An arginine on a strand of the target, a bacterial substrate-binding periplasmic protein, lay within reach of two helices of an 80-residue minibinder. Around it were hydrophobic side chains, accessible backbone and several lysines.

Target sequence: MKYFSLALILVLSTAAVQAEELTLIAGLSLPPYVIQESNSGMEYDVIKEALAFKGHTLVMKYVPFARVSVDYPKYDGAITINESSGAKGNYSDQVITYQNYAVTLKSKGININSIADLKNKKIIAFQNATKYLGDEFAEVVKGNAKYRELGQQVKQVKLLYSGRTDVVVSDINIFKYFRKSVTDVDTTAEITLHEIFDGVAYKVLFNDAALRDDFNAGLKSLKDSGRYDEIVNSYIK

Starting binder: SEAVDFALDILELMDDPVDALDLIQQVFQKNDPEETIEVLERLKERDKFPEIAEILLDYVQNGPEDFESAVKALREQAGQ

That arginine was R148. The binder's first helix laid F6, I10 and L13 across a target patch that included I124, L150 and L159, while its second helix hydrogen-bonded to target backbone through Q26 and K30. All structures here were modelled, and every verdict on binding was predicted from them rather than measured.

## Mutant 1: I10V+L13E

Binder I10 rested against target I124, R148, L150 and L159, and binder L13 against K155 and L159. Predicted affinity was essentially unchanged, so the starting sequence remained the working design. V10 kept the hydrophobic partners but lost R148. E13 still touched L159, hydrogen-bonded to K155 through its backbone and formed a salt bridge with target R164. Polar gains may have offset the reduced packing.

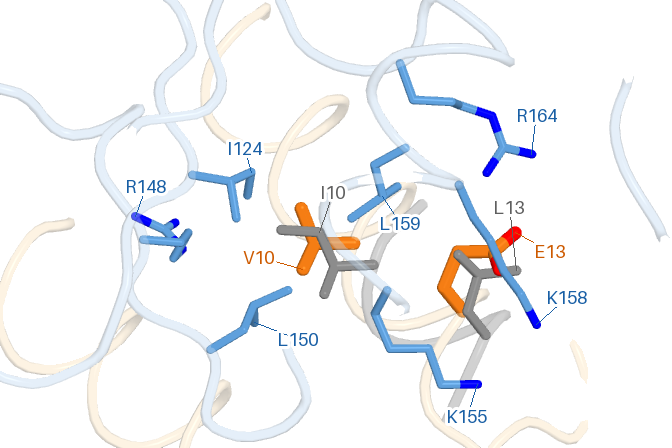
I10V+L13E near target I124, L150, K155, L159 and R164, with old side chains gray, new ones orange and target residues blue. Throughout, dashed lines are the polar contacts of just the one model drawn; the text follows the consensus of the predictions, so the two can differ.

## Mutant 2: L13E+K30R

The mutation at binder L13, beside target K155 and L159, was now paired with one at K30, which bonded to the backbone of target V141 and K142. The modelled interaction got stronger, and this became the working design. R30 bonded to the backbone of V141 and N144 and lay against target Y147, while E13 kept contact with K155 and L159. Arginine's flat, donor-rich tip plausibly suited a backbone loop beside an aromatic residue, though neither mutation was tested alone.

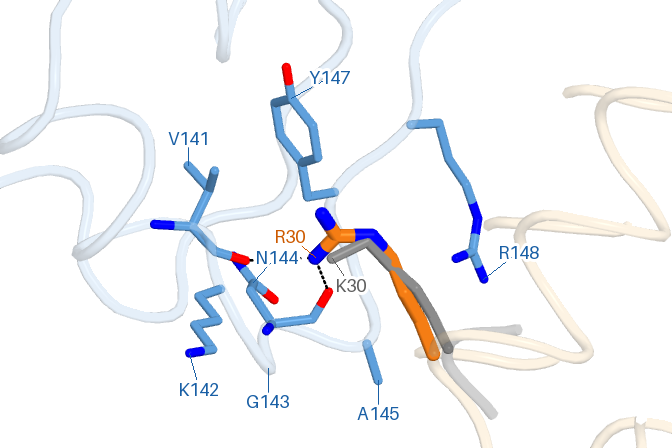
K30R beside target V141, K142, N144 and Y147.

## Mutant 3: A7L+D9E

Binder A7 only grazed target R148, and D9 leaned on target R164. Predicted affinity fell steeply, and both mutations were dropped. The model could not place the binder reliably, leaving no contacts to interpret. Leucine may have been too bulky beside R148, but the longer acid could also have contributed.

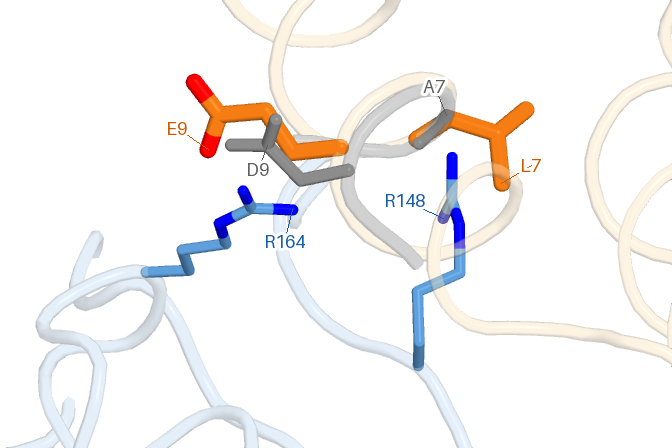
A7L+D9E with target R148 and R164.

## Mutant 4: F6G+A7D

The ring of binder F6 sat among target K122, I124, K146, R148 and T165, with A7 at the fringe of R148. The calculation strongly disfavored this pair. D7 formed a salt bridge with R148, but G6 made almost no contact, and binder E2 and A3 lost target K146 and A145. The new charge pair probably could not repay the missing ring, and glycine may also have loosened the helix.

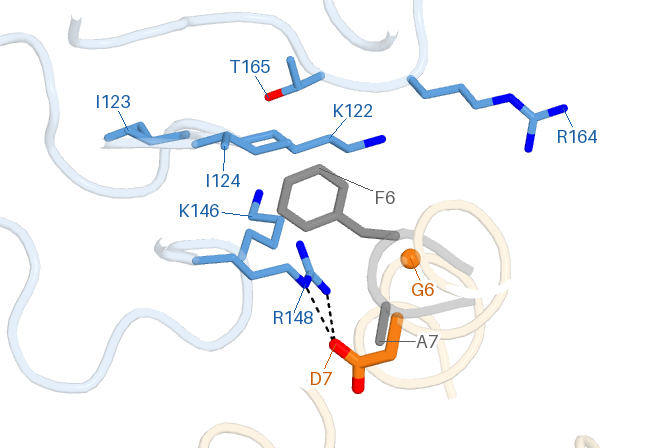
F6G+A7D among target K122, I124, K146, R148 and T165.

## Mutant 5: I10V+D32P

Binder I10 touched target I124, R148, L150 and L159, whereas D32, in a binder loop, had no lasting partner. The mutant was predicted to bind about as well as the working design and was not kept. V10 retained L150 and L159, and P32 stayed off the interface. Binder M14 gained packing on target L150 and K155, and D15 paired with K155, perhaps compensating for the smaller side chain.

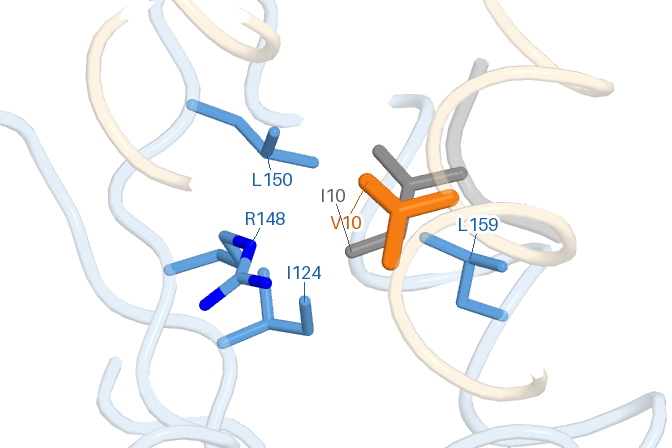
I10V facing target I124, R148, L150 and L159.

## Mutant 6: F6Y+Q26N

Binder F6 occupied its pocket beside target I124 and T165, and Q26 bonded to the backbone of target E149. Together these conservative mutations were predicted to impair binding severely. Y6 made hydrogen bonds to T165 and the backbone of target I123 and I124, while the shorter N26 bonded to R148 instead of E149. The contacts did not readily explain the loss; the cost of burying a hydroxyl and the missing E149 bond were both possibilities.

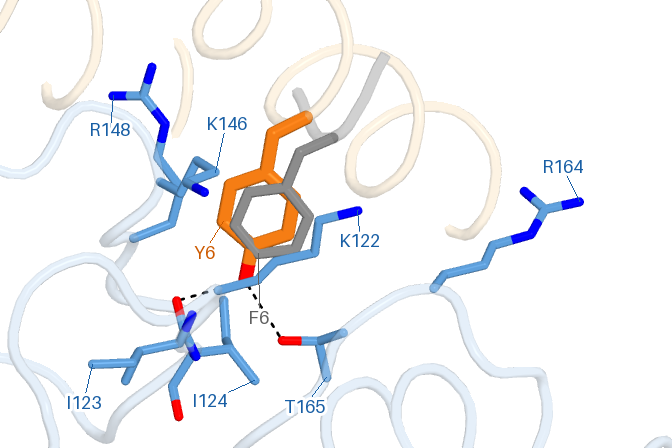
F6Y near target I123, I124, K146 and T165.

## Mutant 7: F6L+A7M

Binder F6 was flanked by target K122, I124 and K146, and neighboring A7 scarcely reached R148. The modelled interaction became far weaker, and no dependable bound arrangement emerged. Leucine is hydrophobic but lacks the ring's broad face, and methionine needs more room than alanine, so either could have upset the fit.

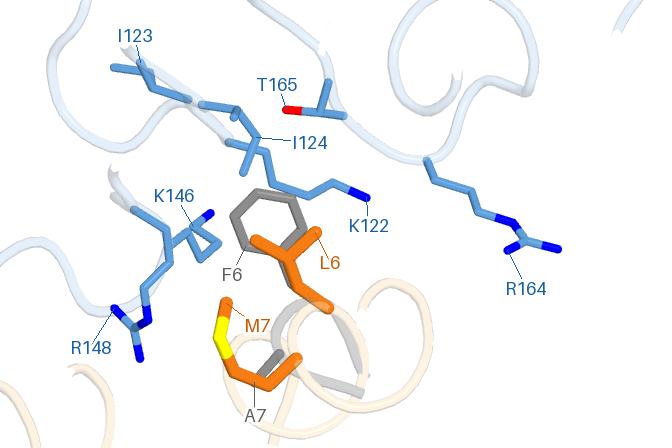
F6L+A7M beside target K122, I124, K146 and R148.

## Mutant 8: A3I+F6L

Binder A3 lay against target A145, one helical turn from the pocket holding F6. This mutant was predicted to bind much worse, and its position on the target was uncertain. Sharing F6L with the previous mutant cast suspicion on the loss of the ring, although each had also enlarged a nearby alanine.

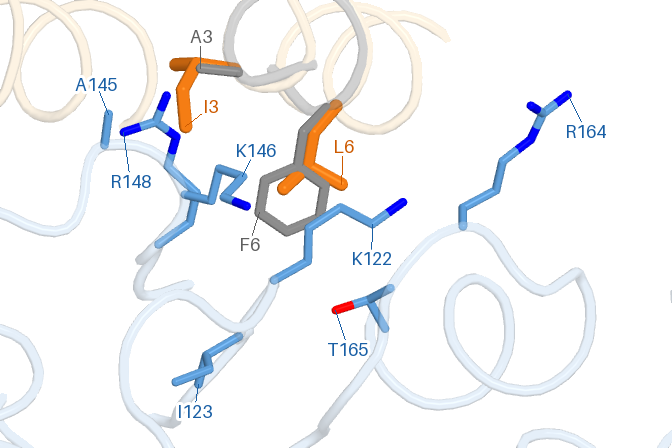
A3I+F6L laid onto the earlier design's pose, near target K122, A145, K146 and R148.

## Mutant 9: E2F+F6Q

Binder E2 formed salt bridges with target K122 and K146, lysines that also flanked F6. A large fall in predicted affinity followed, with no trustworthy model of the complex. The pair removed a complementary charge and put a polar amide in place of the ring. A phenylalanine one turn earlier apparently could not make up for that.

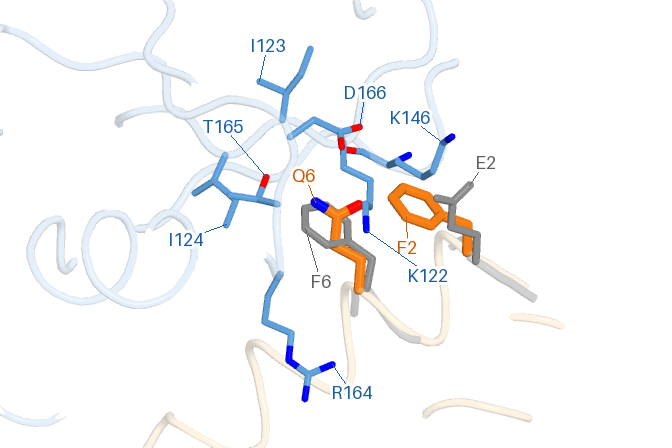
E2F+F6Q superimposed on the earlier design's pose, with target K122, I124, K146 and T165.

## Mutant 10: Q26R+R30G

On the binder's second helix, Q26 held the backbone of target E149, and R30 engaged target V141, N144 and Y147. The mutations were heavily disfavored by the calculation. R26 made a salt bridge with E149, but G30 had no persistent contact, and binder N31 lost its hydrogen bond to R148. The salt bridge seemed a poor exchange for the bonds to target backbone.

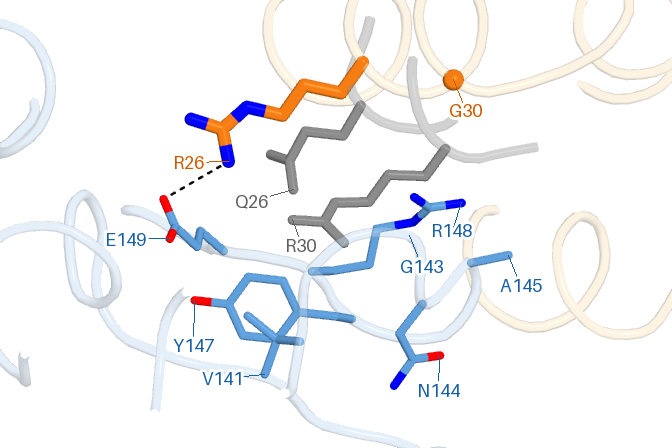
Q26R+R30G along target V141, N144, Y147, R148 and E149.

## Mutant 11: F6M+A7F

Binder F6 filled the pocket by target I124 and T165, while A7 just brushed R148. Moving the aromatic ring along by one residue was predicted to impair binding greatly, and the model found no convincing placement. Adjacent helix positions point about 100 degrees apart, so F7 was unlikely to reach the pocket, and flexible methionine may have filled it poorly.

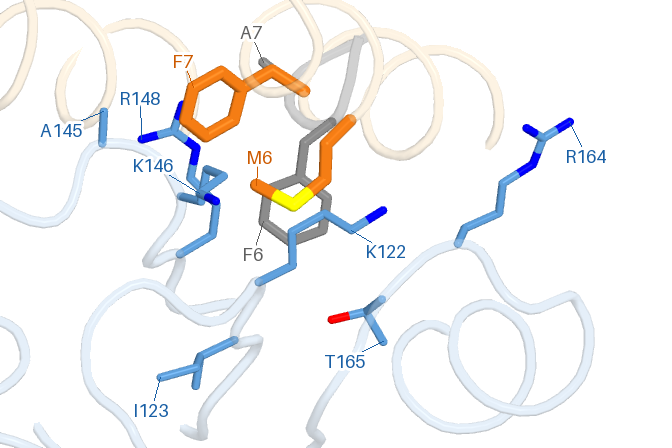
F6M+A7F overlaid on the earlier design's pose, beside target K122, K146, R148 and T165.

## Mutant 12: L23V+R30H

Binder L23 pressed against target R148, and R30 spanned the V141 and N144 backbone and Y147 of the target. Predicted affinity fell, so the working design stood. V23 only skimmed R148 and L150, and H30 hardly reached N144 and A145. Histidine was probably too short to reproduce arginine's bonds, though reduced packing at position 23 may also have counted.

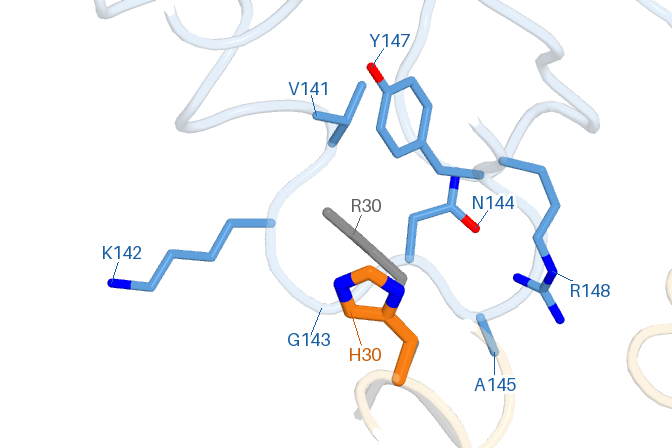
R30H near target V141, N144, A145 and Y147.

## Mutant 13: D19E+R30Q

Binder D19 made marginal contact with target Q152, far along the helix from R30 and its partners V141, N144 and Y147. The modelled interaction got much weaker. E19 reached the backbone of target G151, and Q30 bonded to R148 instead of arginine's former partners. Binder Q26 and N31 lost their bonds to E149 and R148, and I10 lost L159, suggesting a disturbance beyond the mutated positions.

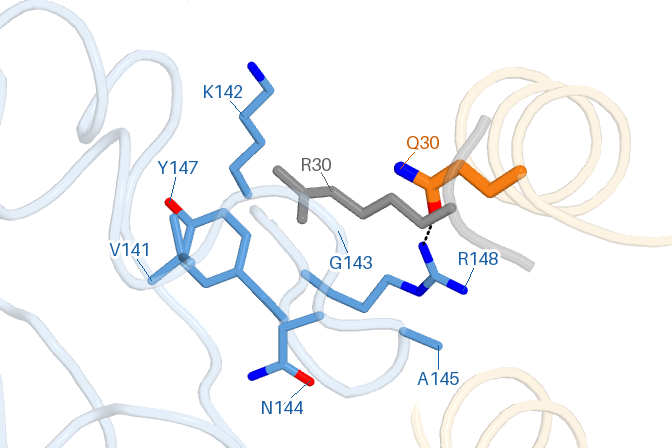
R30Q with target V141, N144, Y147 and R148.

## Mutant 14: A7P+R30A

Binder A7 sat at the edge of target R148, while R30 bonded to target backbone beside Y147. The resulting design was predicted to bind far worse. P7 and A30 each made only glancing contact with R148, and binder A3 left target A145. Alanine could not replace arginine's hydrogen bonds, and proline may have distorted the first helix; their effects could not be separated.

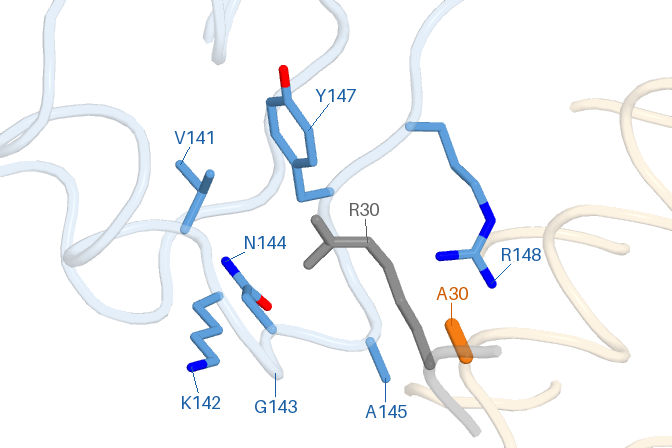
R30A opposite target V141, N144, Y147 and R148.

## Mutant 15: L23V+V27T

Binder L23 rested on target R148, which V27, a turn further on, only grazed. The pair was predicted to improve binding and was carried into the working design. T27 hydrogen-bonded to R148, while V23 made little contact. Binder F6 traded R148 for Y147, M14 and D15 engaged K155, and A3 and I10 lost A145 and L159, respectively.

Threonine offers a hydroxyl in about the space of valine, which plausibly suited the arginine. L23V had also appeared in the disfavored mutant 12, but neither mutation was isolated, so the gain belonged to the pair.

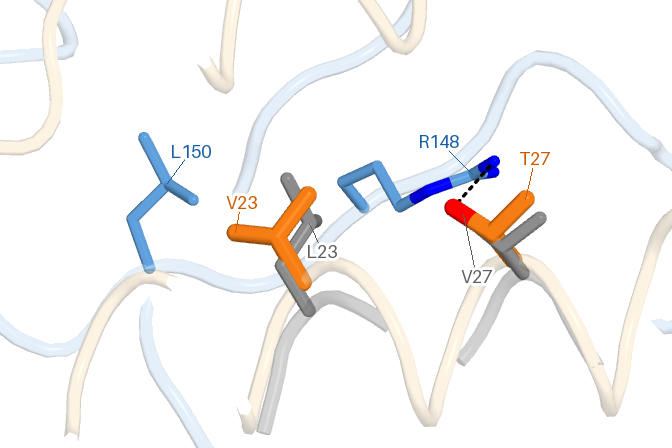
L23V+V27T beside target R148 and L150.

## Mutant 16: M14I+Q26F

In the new working design, binder loop residue M14 touched target K155, and Q26 lay against R148 while bonding to the E149 backbone. Predicted affinity dropped sharply, and the mutant was set aside. I14 had no stable partner. F26 spread over target Y147, R148 and E149 without the hydrogen bond, and binder E2 lost its salt bridge to K146. Added nonpolar contact apparently did not cover these losses.

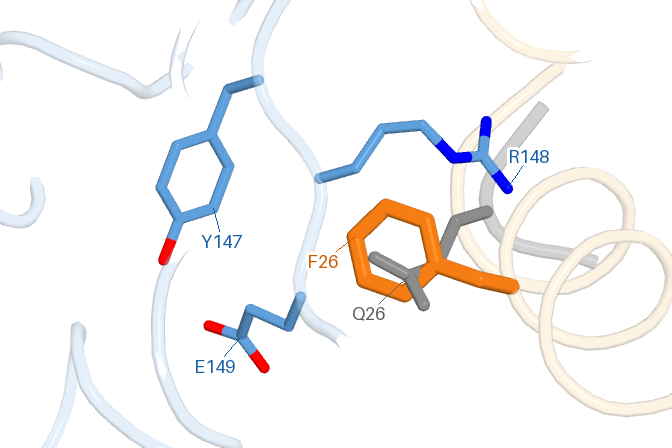
Q26F against target Y147, R148 and E149.

## The resulting design

The best design overall was mutant 15, carrying L13E+L23V+V27T+K30R relative to the start. It was predicted to bind better than the starting binder, and its interface was modelled with confidence.

Final binder: SEAVDFALDILEEMDDPVDALDVIQQTFQRNDPEETIEVLERLKERDKFPEIAEILLDYVQNGPEDFESAVKALREQAGQ

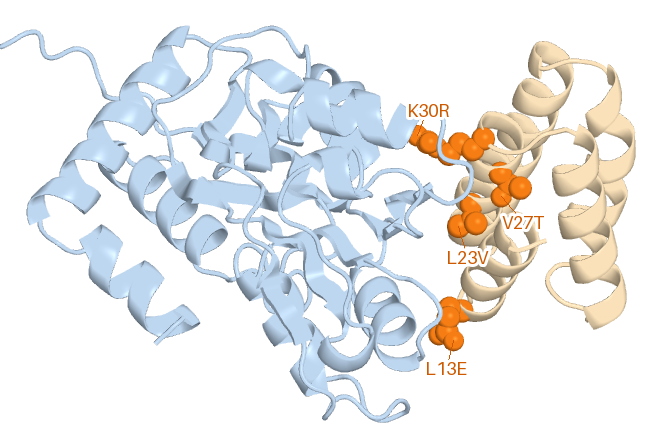
The whole final complex, with the target pale blue, the binder pale orange and side chains that differ from the start as orange spheres.

On the binder's first helix, the predictions favored phenylalanine at position 6, among target K122, I124, K146 and T165, with a small alanine at 7. Every mutant that altered either fared far worse, although each carried two mutations. Position 10 suited a branched hydrophobic residue facing target L150, with valine tolerated. Acidic binder residues E2, D9 and D15 complemented target K146, R164 and K155, and position 13 accepted glutamate.

On the second helix, the predictions favored hydrogen-bonding side chains of suitable reach: glutamine at 26 for the target's E149 backbone, threonine at 27 (alongside valine at 23) for R148, and arginine at 30 for Y147 and the V141 and N144 backbone. They disfavored combinations that shortened residue 30, replaced Q26, or put bulky residues or proline beside F6, and a new salt bridge did not rescue mutants that gave up the ring or the bonds to target backbone.